Researcher: The target is a DUF551 domain-containing protein from Enterobacterales.

Target sequence: MNDNNYHGMQWVSVDKRLPKPIYPEKYLTLLLCLNSRTFVCGGYEEDKFWLDGNELDNVTHWQYVPLTPERGGIVEK

Starting nanobody: EVQLVESGGGLVQPGGSLRLSCAASGRTFSIVFMAWYRQAPGKGRELVAGIFNSGYTIYADSVKGRFTISRDNAKNTLYLQMNSLRPEDTAVYYCAAYEVVPRGSGGNRRHEKSYWGQGTLVTVSS

Backbone model:
Amino acid sequence: MNDNNYHGMQWVSVDKRLPKPIYPEKYLTLLLCLNSRTFVCGGYEEDKFWLDGNELDNVTHWQYVPLTPERGGIVEK
Amino acid sequence: EVQLVESGGGLVQPGGSLRLSCAASGRTFSIVFMAWYRQAPGKGRELVAGIFNSGYTIYADSVKGRFTISRDNAKNTLYLQMNSLRPEDTAVYYCAAYEVVPRGSGGNRRHEKSYWGQGTLVTVSS
């Protein structure tokens, strides 16, 4: 029915599995698919998806993003 | 504090080409993803193409093979080359940038923040 916005990507449905935080970070930056139609770059924490300080309630799929390890290494302090 | 200014929209015949530009200014060093979105009359805003700071690109199925996103990091400018344009590509095109705001306040949450340009109109019509 809908065009698949998942072309060329390794998308995971939120109904199959949720993102897994990478120790020691509790917050993940992800590529998010909304309503199976469009993408945003947002976050995941406390089993919820976030953008601009708000919970997103229409995320259908997610993908880990190719960010540098530097961002994951800032957890101390 | 990030400003985005689009340009390059206009009226073009079916089969034609346009190149959109988006100049980013301000505090741009923390931007991790930039993208073009479009919104046709009476429709929701949809992603057309995006590019991560790593150079990895994504495209909506409807434009793959016809549109090419690129970025000039030295000039902080995002481009969208649109070829083989069709009437259904008619929309206002918006440039967006996503910043990761580092943890720094008393709260321990880092987060993504989005910035948007004002839009540039592309009309594909005979």

Modeller: All structures and outcomes here are computed predictions, unconfirmed by any experiment.

Researcher: Numbering each chain sequentially, the first mutant is S114Y in the binder's CDR3. What happens?

Modeller: Ser114 hydrogen bonds to target Asp52 through both backbone and side chain. With tyrosine the design ranks lower, and no reliable pose emerges. The ring is probably too bulky to reproduce serine's close bonding.

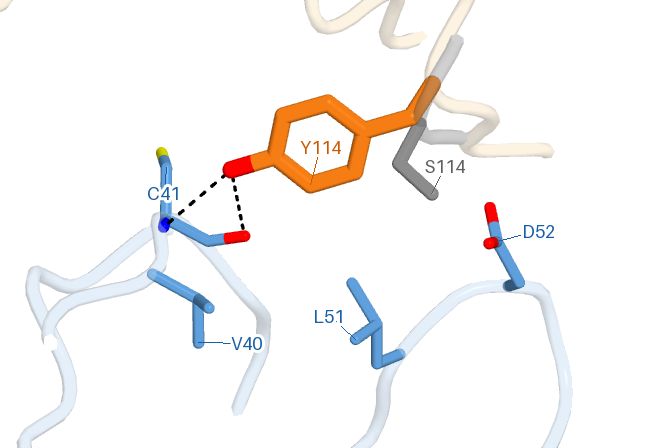
S114Y near target Leu51 and Asp52, with the old side chain gray, the new one orange and target residues blue. In every panel, a dashed line is a polar contact in that particular model; the discussion ignores those that don't recur across predictions.

Researcher: What about R109N with R110P, also in CDR3?

Modeller: Arg109 forms salt bridges with target Glu45 and Glu46 and lies against Trp50, while Arg110 rests on target Tyr27. Predicted affinity hardly moves. Asn109 loses the bridges, but Pro110 meets target Tyr27 and Glu45, and binder His111 reaches target Trp50, which may compensate.

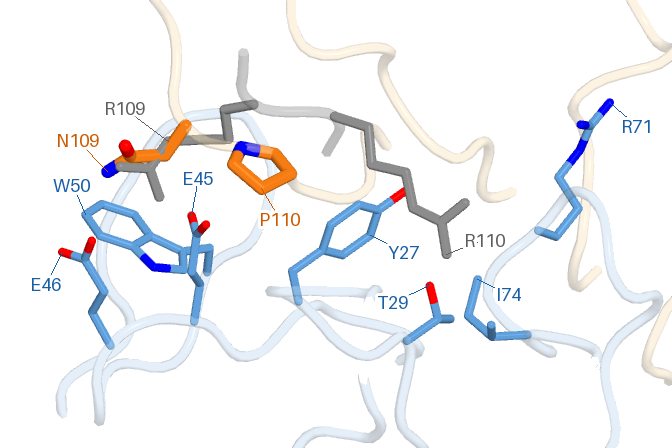
R109N and R110P beside target Tyr27, Glu45, Glu46 and Trp50.

Researcher: And I58L, R110L and H111Y together?

Modeller: Ile58 in CDR2 contacts target Leu31; Arg110 leans on target Tyr27, which His111 only grazes. This mutant ranks about level with the baseline. Both leucines keep the old partners and Tyr111 meets target Gly53, suggesting some tolerance at these positions.

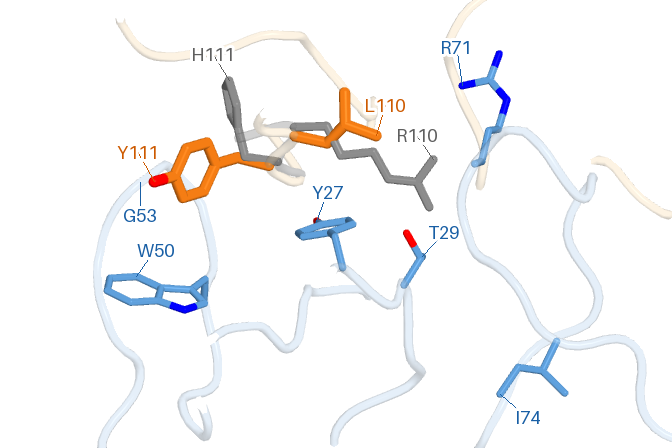
R110L and H111Y with target Tyr27, Trp50 and Gly53.

Researcher: How does V100Y with R109K fare?

Modeller: Val100 in CDR3 touches target Arg71, and Arg109 pairs with the two target glutamates. The predicted effect is neutral. Tyr100 settles against target Tyr27, but Lys109 makes no salt bridges and binder Phe52 leaves target Leu31, so gains and losses may cancel.

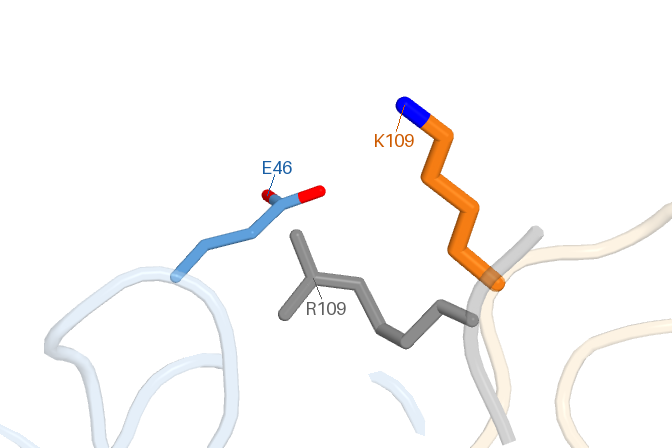
R109K near target Glu46, with the old binder laid onto the new pose.

Researcher: What do S30N, V100L and R110P do?

Modeller: Ser30 in CDR1 brushes target Arg71, Val100 sits against it, and Arg110 contacts target Tyr27. The modelled interaction gets stronger, and all three edits enter the baseline. Asn30 hydrogen bonds to target Arg71, Pro110 stays on Tyr27, and Leu100 makes only glancing contacts. Binder Ser54 also reaches target Leu67, and binder Arg103 pairs with target Glu45. The added polar bonds may explain the gain, though no single edit can be credited.

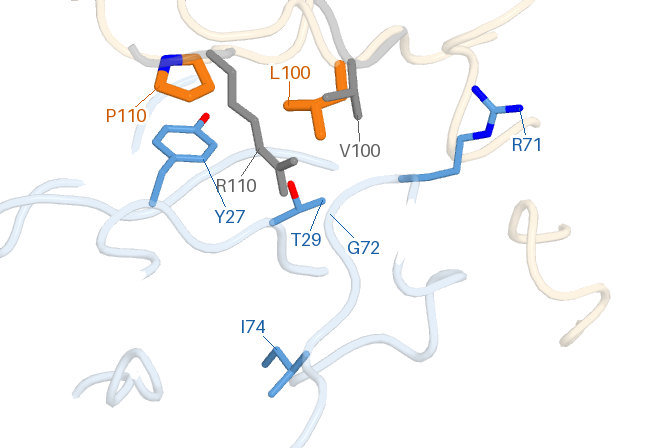
V100L and R110P among target Tyr27, Thr29 and Arg71.

Researcher: What about E112Y in CDR3?

Modeller: Glu112 lies against target Cys41 and Gly42, hydrogen bonding to Tyr27, Thr29 and the backbones of Gly43 and Asp52. Predicted affinity falls. Tyr112 keeps the bonds to Thr29 and Asp52 but loses those to Tyr27 and Gly43, and some CDR2 contacts go too. A phenol apparently cannot replace the carboxylate's branching network.

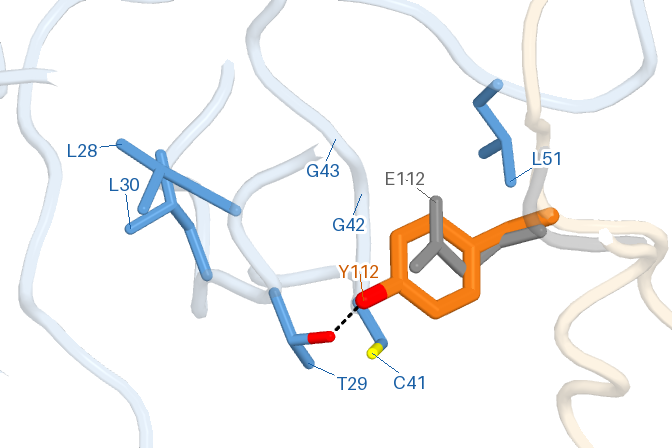
E112Y beside target Thr29, Cys41, Gly42 and Gly43.

Researcher: And F33I in CDR1?

Modeller: Phe33 covers target Leu31 and Cys41. Isoleucine is expected to hurt badly, and it leaves the binder's placement uncertain. Although hydrophobic, it probably lacks the reach and flat face needed on these strands.

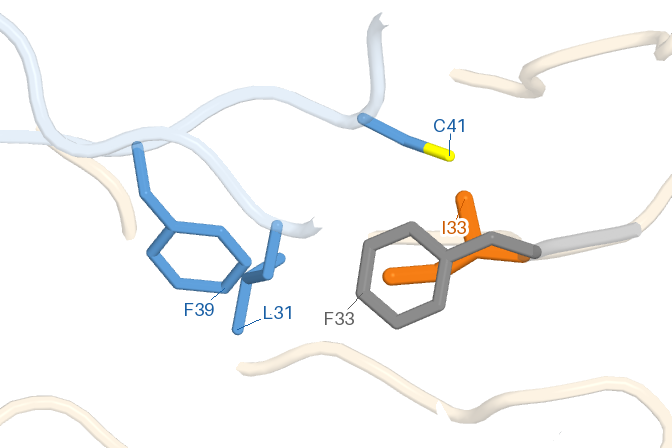
F33I with target Leu31, Phe39 and Cys41.

Researcher: Suppose F29H, Y56V and E112Y come together?

Modeller: Phe29 in CDR1 skims target Arg71, Tyr56 in CDR2 contacts target Met9 and Pro66, and Glu112 holds its polar network. The mutant ranks far lower, with no dependable pose. E112Y is unfavorable alone and likely contributes; the shares of the other two are unclear.

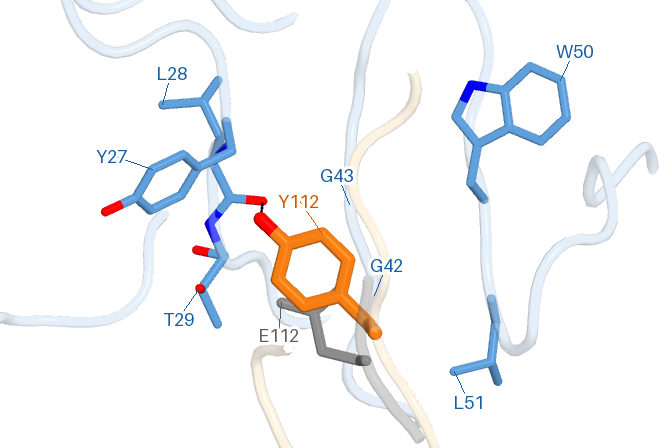
E112Y amid target Tyr27, Thr29 and Gly43.

Researcher: How about F29D with E112T?

Modeller: Again, Phe29 is marginal and Glu112 extensively bonded. Predicted affinity holds about steady, and the baseline stays. Thr112 bonds to target Tyr27 and the Asp52 backbone and touches Gly42 and Leu51, while Asp29 remains peripheral. A small hydroxyl side chain may preserve enough of the network.

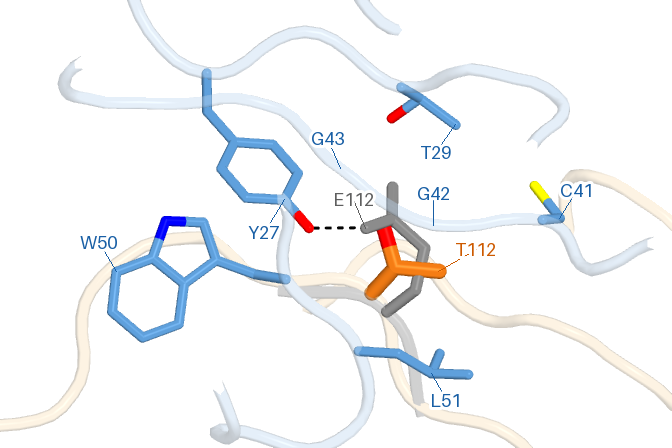
E112T near target Tyr27, Gly42 and Leu51.

Researcher: What comes of E99R with L100Y in CDR3?

Modeller: Glu99 has no persistent target partner, and Leu100 only brushes target Tyr27, Thr29, Arg71 and Gly72. Predicted affinity rises, so both edits are carried forward. Tyr100 presses against target Tyr27 and Arg71, plausibly spanning a gap that leucine leaves. Arg99 also lacks a steady partner, but its charge could matter, and tyrosine gives no net gain in the earlier pairing with R109K, so the credit belongs to the pair.

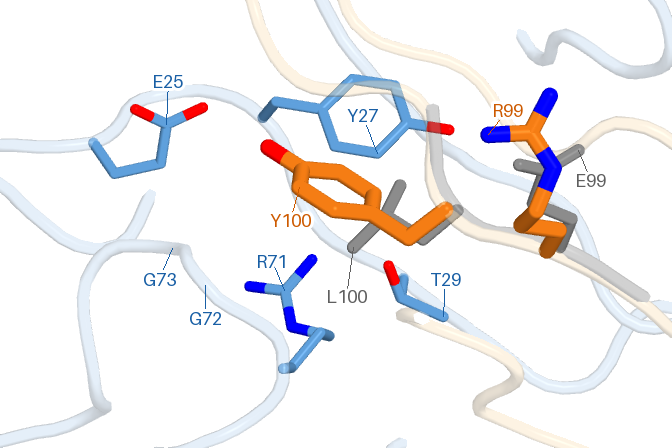
E99R and L100Y with target Glu25, Tyr27 and Arg71.

Researcher: And R109L alone?

Modeller: Arg109 bridges to target Glu45 and Glu46 and touches Trp50. The modelled interaction is essentially unchanged. Leu109 lies against Glu45 and Trp50, suggesting that nonpolar contact can stand in for these salt bridges.

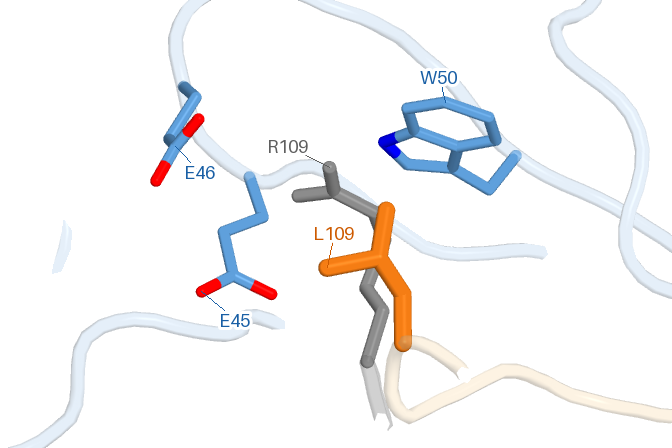
R109L beside target Glu45, Glu46 and Trp50.

Researcher: What does Y98R do?

Modeller: Tyr98 in CDR3 rests on target Val40, Cys41 and Leu51. The predicted effect is strongly negative, and no trustworthy pose remains. This nonpolar patch probably suits an aromatic ring much better than a flexible, charged chain.

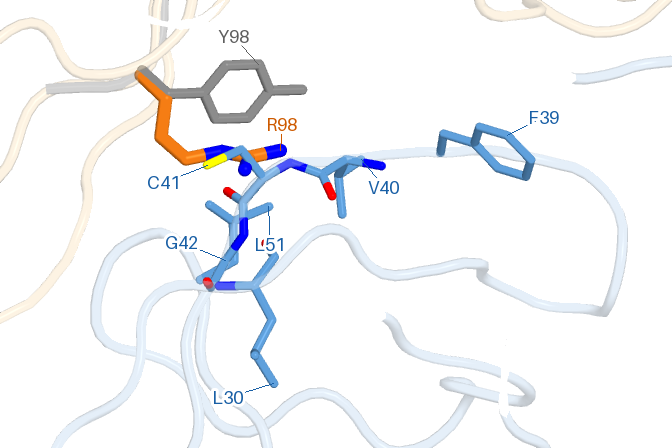
Y98R laid onto the earlier design's pose, near target Val40, Cys41 and Leu51.

Researcher: What about I58Y with S114F?

Modeller: Ile58 touches target Leu31, and Ser114 bonds to target Asp52. Predicted affinity falls steeply, without a clear binding arrangement. Phenylalanine cannot make serine's side-chain bond, and its bulk echoes S114Y, though crowding by Tyr58 might contribute too.

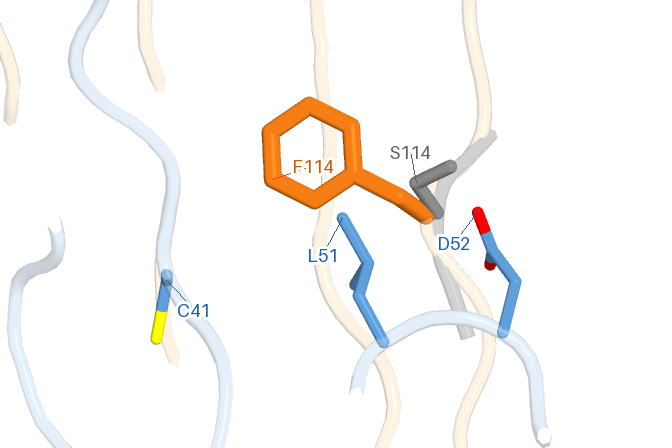
S114F overlaid on the earlier design's pose, with target Cys41, Leu51 and Asp52.

Researcher: How does H111T in CDR3 fare?

Modeller: His111 now lies against target Asp52 and Gly53. Threonine is expected to help, and it joins the baseline. Thr111 hydrogen bonds to the backbone of both residues, and binder Tyr56 regains contact with target Met9. A short polar side chain seems well matched to this loop's exposed backbone.

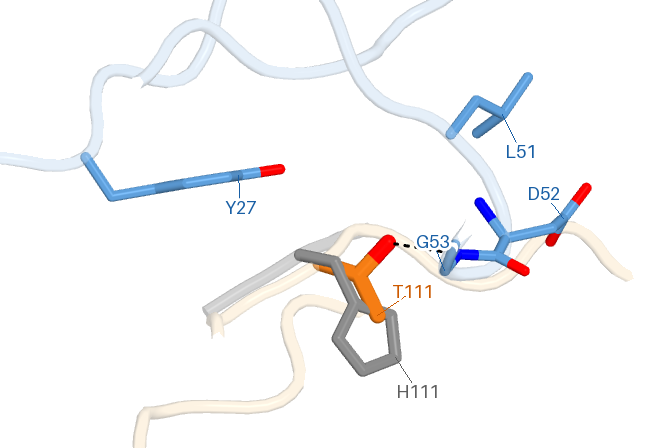
H111T next to target Asp52 and Gly53.

Researcher: And F33V, R103N and R109E?

Modeller: Phe33 sits on target Cys41; both arginines pair with target Glu45, and Arg109 also with Glu46. The modelled interaction gets much weaker, and the pose is unresolved. Losing the ring fits the F33I result, while Glu109 may be repelled by the target's glutamates, but the effects cannot be separated.

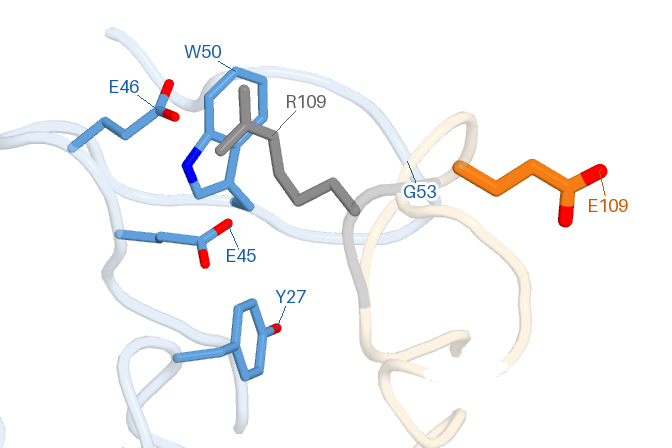
R109E placed on the earlier design's pose, near target Glu45, Glu46 and Trp50.

Researcher: What happens with F52Y and S114N?

Modeller: Phe52 in CDR2 contacts target Leu31 and Val65, and Ser114 bonds to target Asp52. This pair ranks far below the baseline and cannot be placed reliably. A hydroxyl may be unwelcome on the nonpolar patch, asparagine may be too long for serine's place, or both.

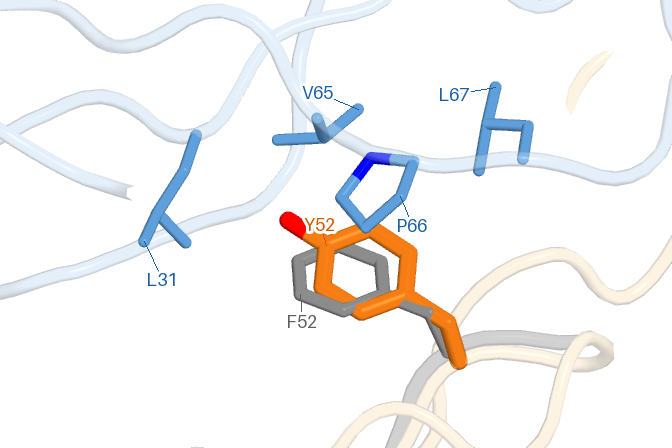
F52Y superimposed on the earlier design's pose, with target Leu31 and Val65.

Researcher: What about T111H with E112P?

Modeller: Thr111 bonds to the target's loop backbone, and Glu112's network now includes a salt bridge to target Arg71. Together the edits are expected to hurt greatly. His111 touches target Trp50 and Gly53 without threonine's bonds. Pro112 meets target Cys41 and Gly42 but keeps only the backbone bond to Asp52. Stripping polar bonds from adjacent positions is the likely cost.

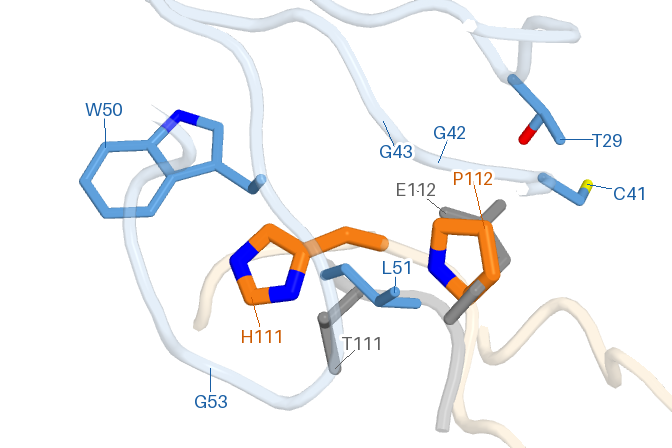
T111H and E112P among target Cys41, Gly42, Trp50 and Gly53.

Researcher: And F52I with E112V?

Modeller: Phe52 spans target Leu31 and Val65, while Glu112's side chain engages target Tyr27, Thr29, Gly43 and Arg71. Predicted affinity falls sharply. Ile52 retains only Val65, Val112 keeps backbone bonds but has no polar side chain, and binder Asn53 loses its bonds to target Thr68. Either edit could be responsible, though the contrast with similarly shaped threonine suggests that polarity matters at 112.

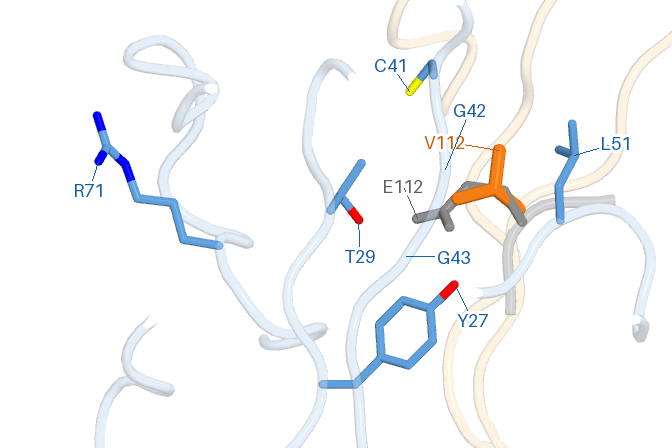
E112V with target Tyr27, Thr29, Cys41 and Arg71.

Researcher: What does Y56D do?

Modeller: Tyr56 leans on target Met9 and Pro66. The ranking barely shifts, so tyrosine stays. Asp56 still touches Pro66, and binder Phe33, Phe52 and Asn53 pick up contacts with target Leu31, Pro66 and Leu67, respectively, perhaps offsetting the lost ring.

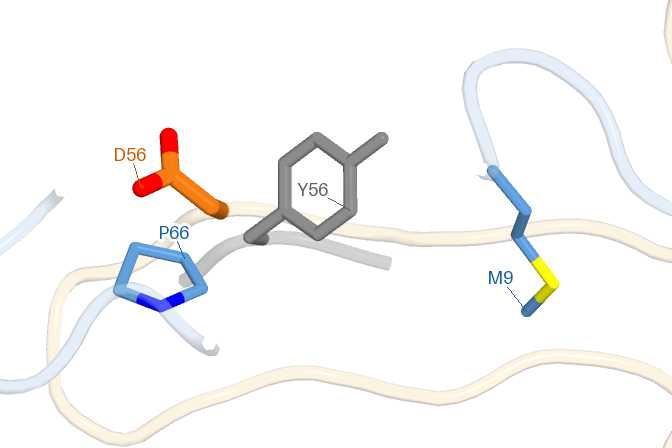
Y56D beside target Met9 and Pro66.

Researcher: Which design ranks highest overall?

Modeller: The one carrying S30N, E99R, V100Y, R110P and H111T relative to the start. It ranks far above the starting nanobody, and its interface is predicted with moderate confidence.

Final sequence: EVQLVESGGGLVQPGGSLRLSCAASGRTFNIVFMAWYRQAPGKGRELVAGIFNSGYTIYADSVKGRFTISRDNAKNTLYLQMNSLRPEDTAVYYCAAYRYVPRGSGGNRPTEKSYWGQGTLVTVSS

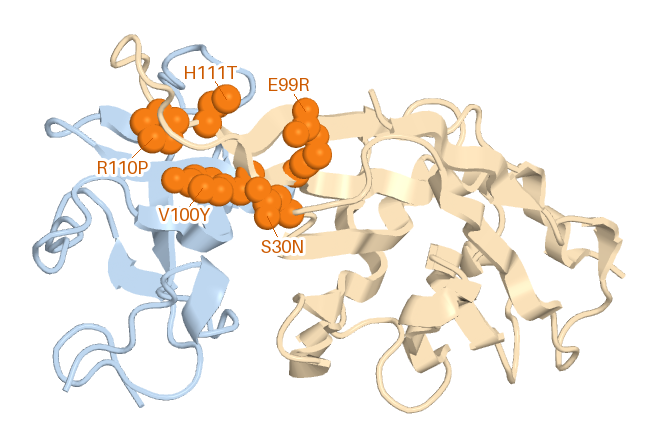
The whole final complex, with the target pale blue, the binder pale orange and side chains that differ from the start as orange spheres.

Researcher: So what does this target want from a binder?

Modeller: The predictions favor aromatic rings on its nonpolar surface: binder Phe33 on target Cys41, binder Tyr98 on target Val40, Cys41 and Leu51, and probably binder Phe52 on target Leu31 and Val65, although that position never changes alone. The binder's framework residues Tyr37 and Leu47 meet target Phe39, but their importance is untested.

They also favor closely fitted polar groups in CDR3: small hydroxyl side chains at 111 and 114 for the target's Asp52 and Gly53 loop, and glutamate at 112, where threonine appears tolerable. Asn30, Arg99, Tyr100 and Pro110 in the binder are supported only as parts of combined edits, while positions 56, 109 and 110 accept some variety.

The changes predicted to be worth avoiding are a smaller aliphatic residue at binder position 33, arginine at 98, bulk at 114 and tyrosine at 112. Combined edits also argue, less directly, against nonpolar residues at 112 and against an acid at 109 facing the target's glutamates.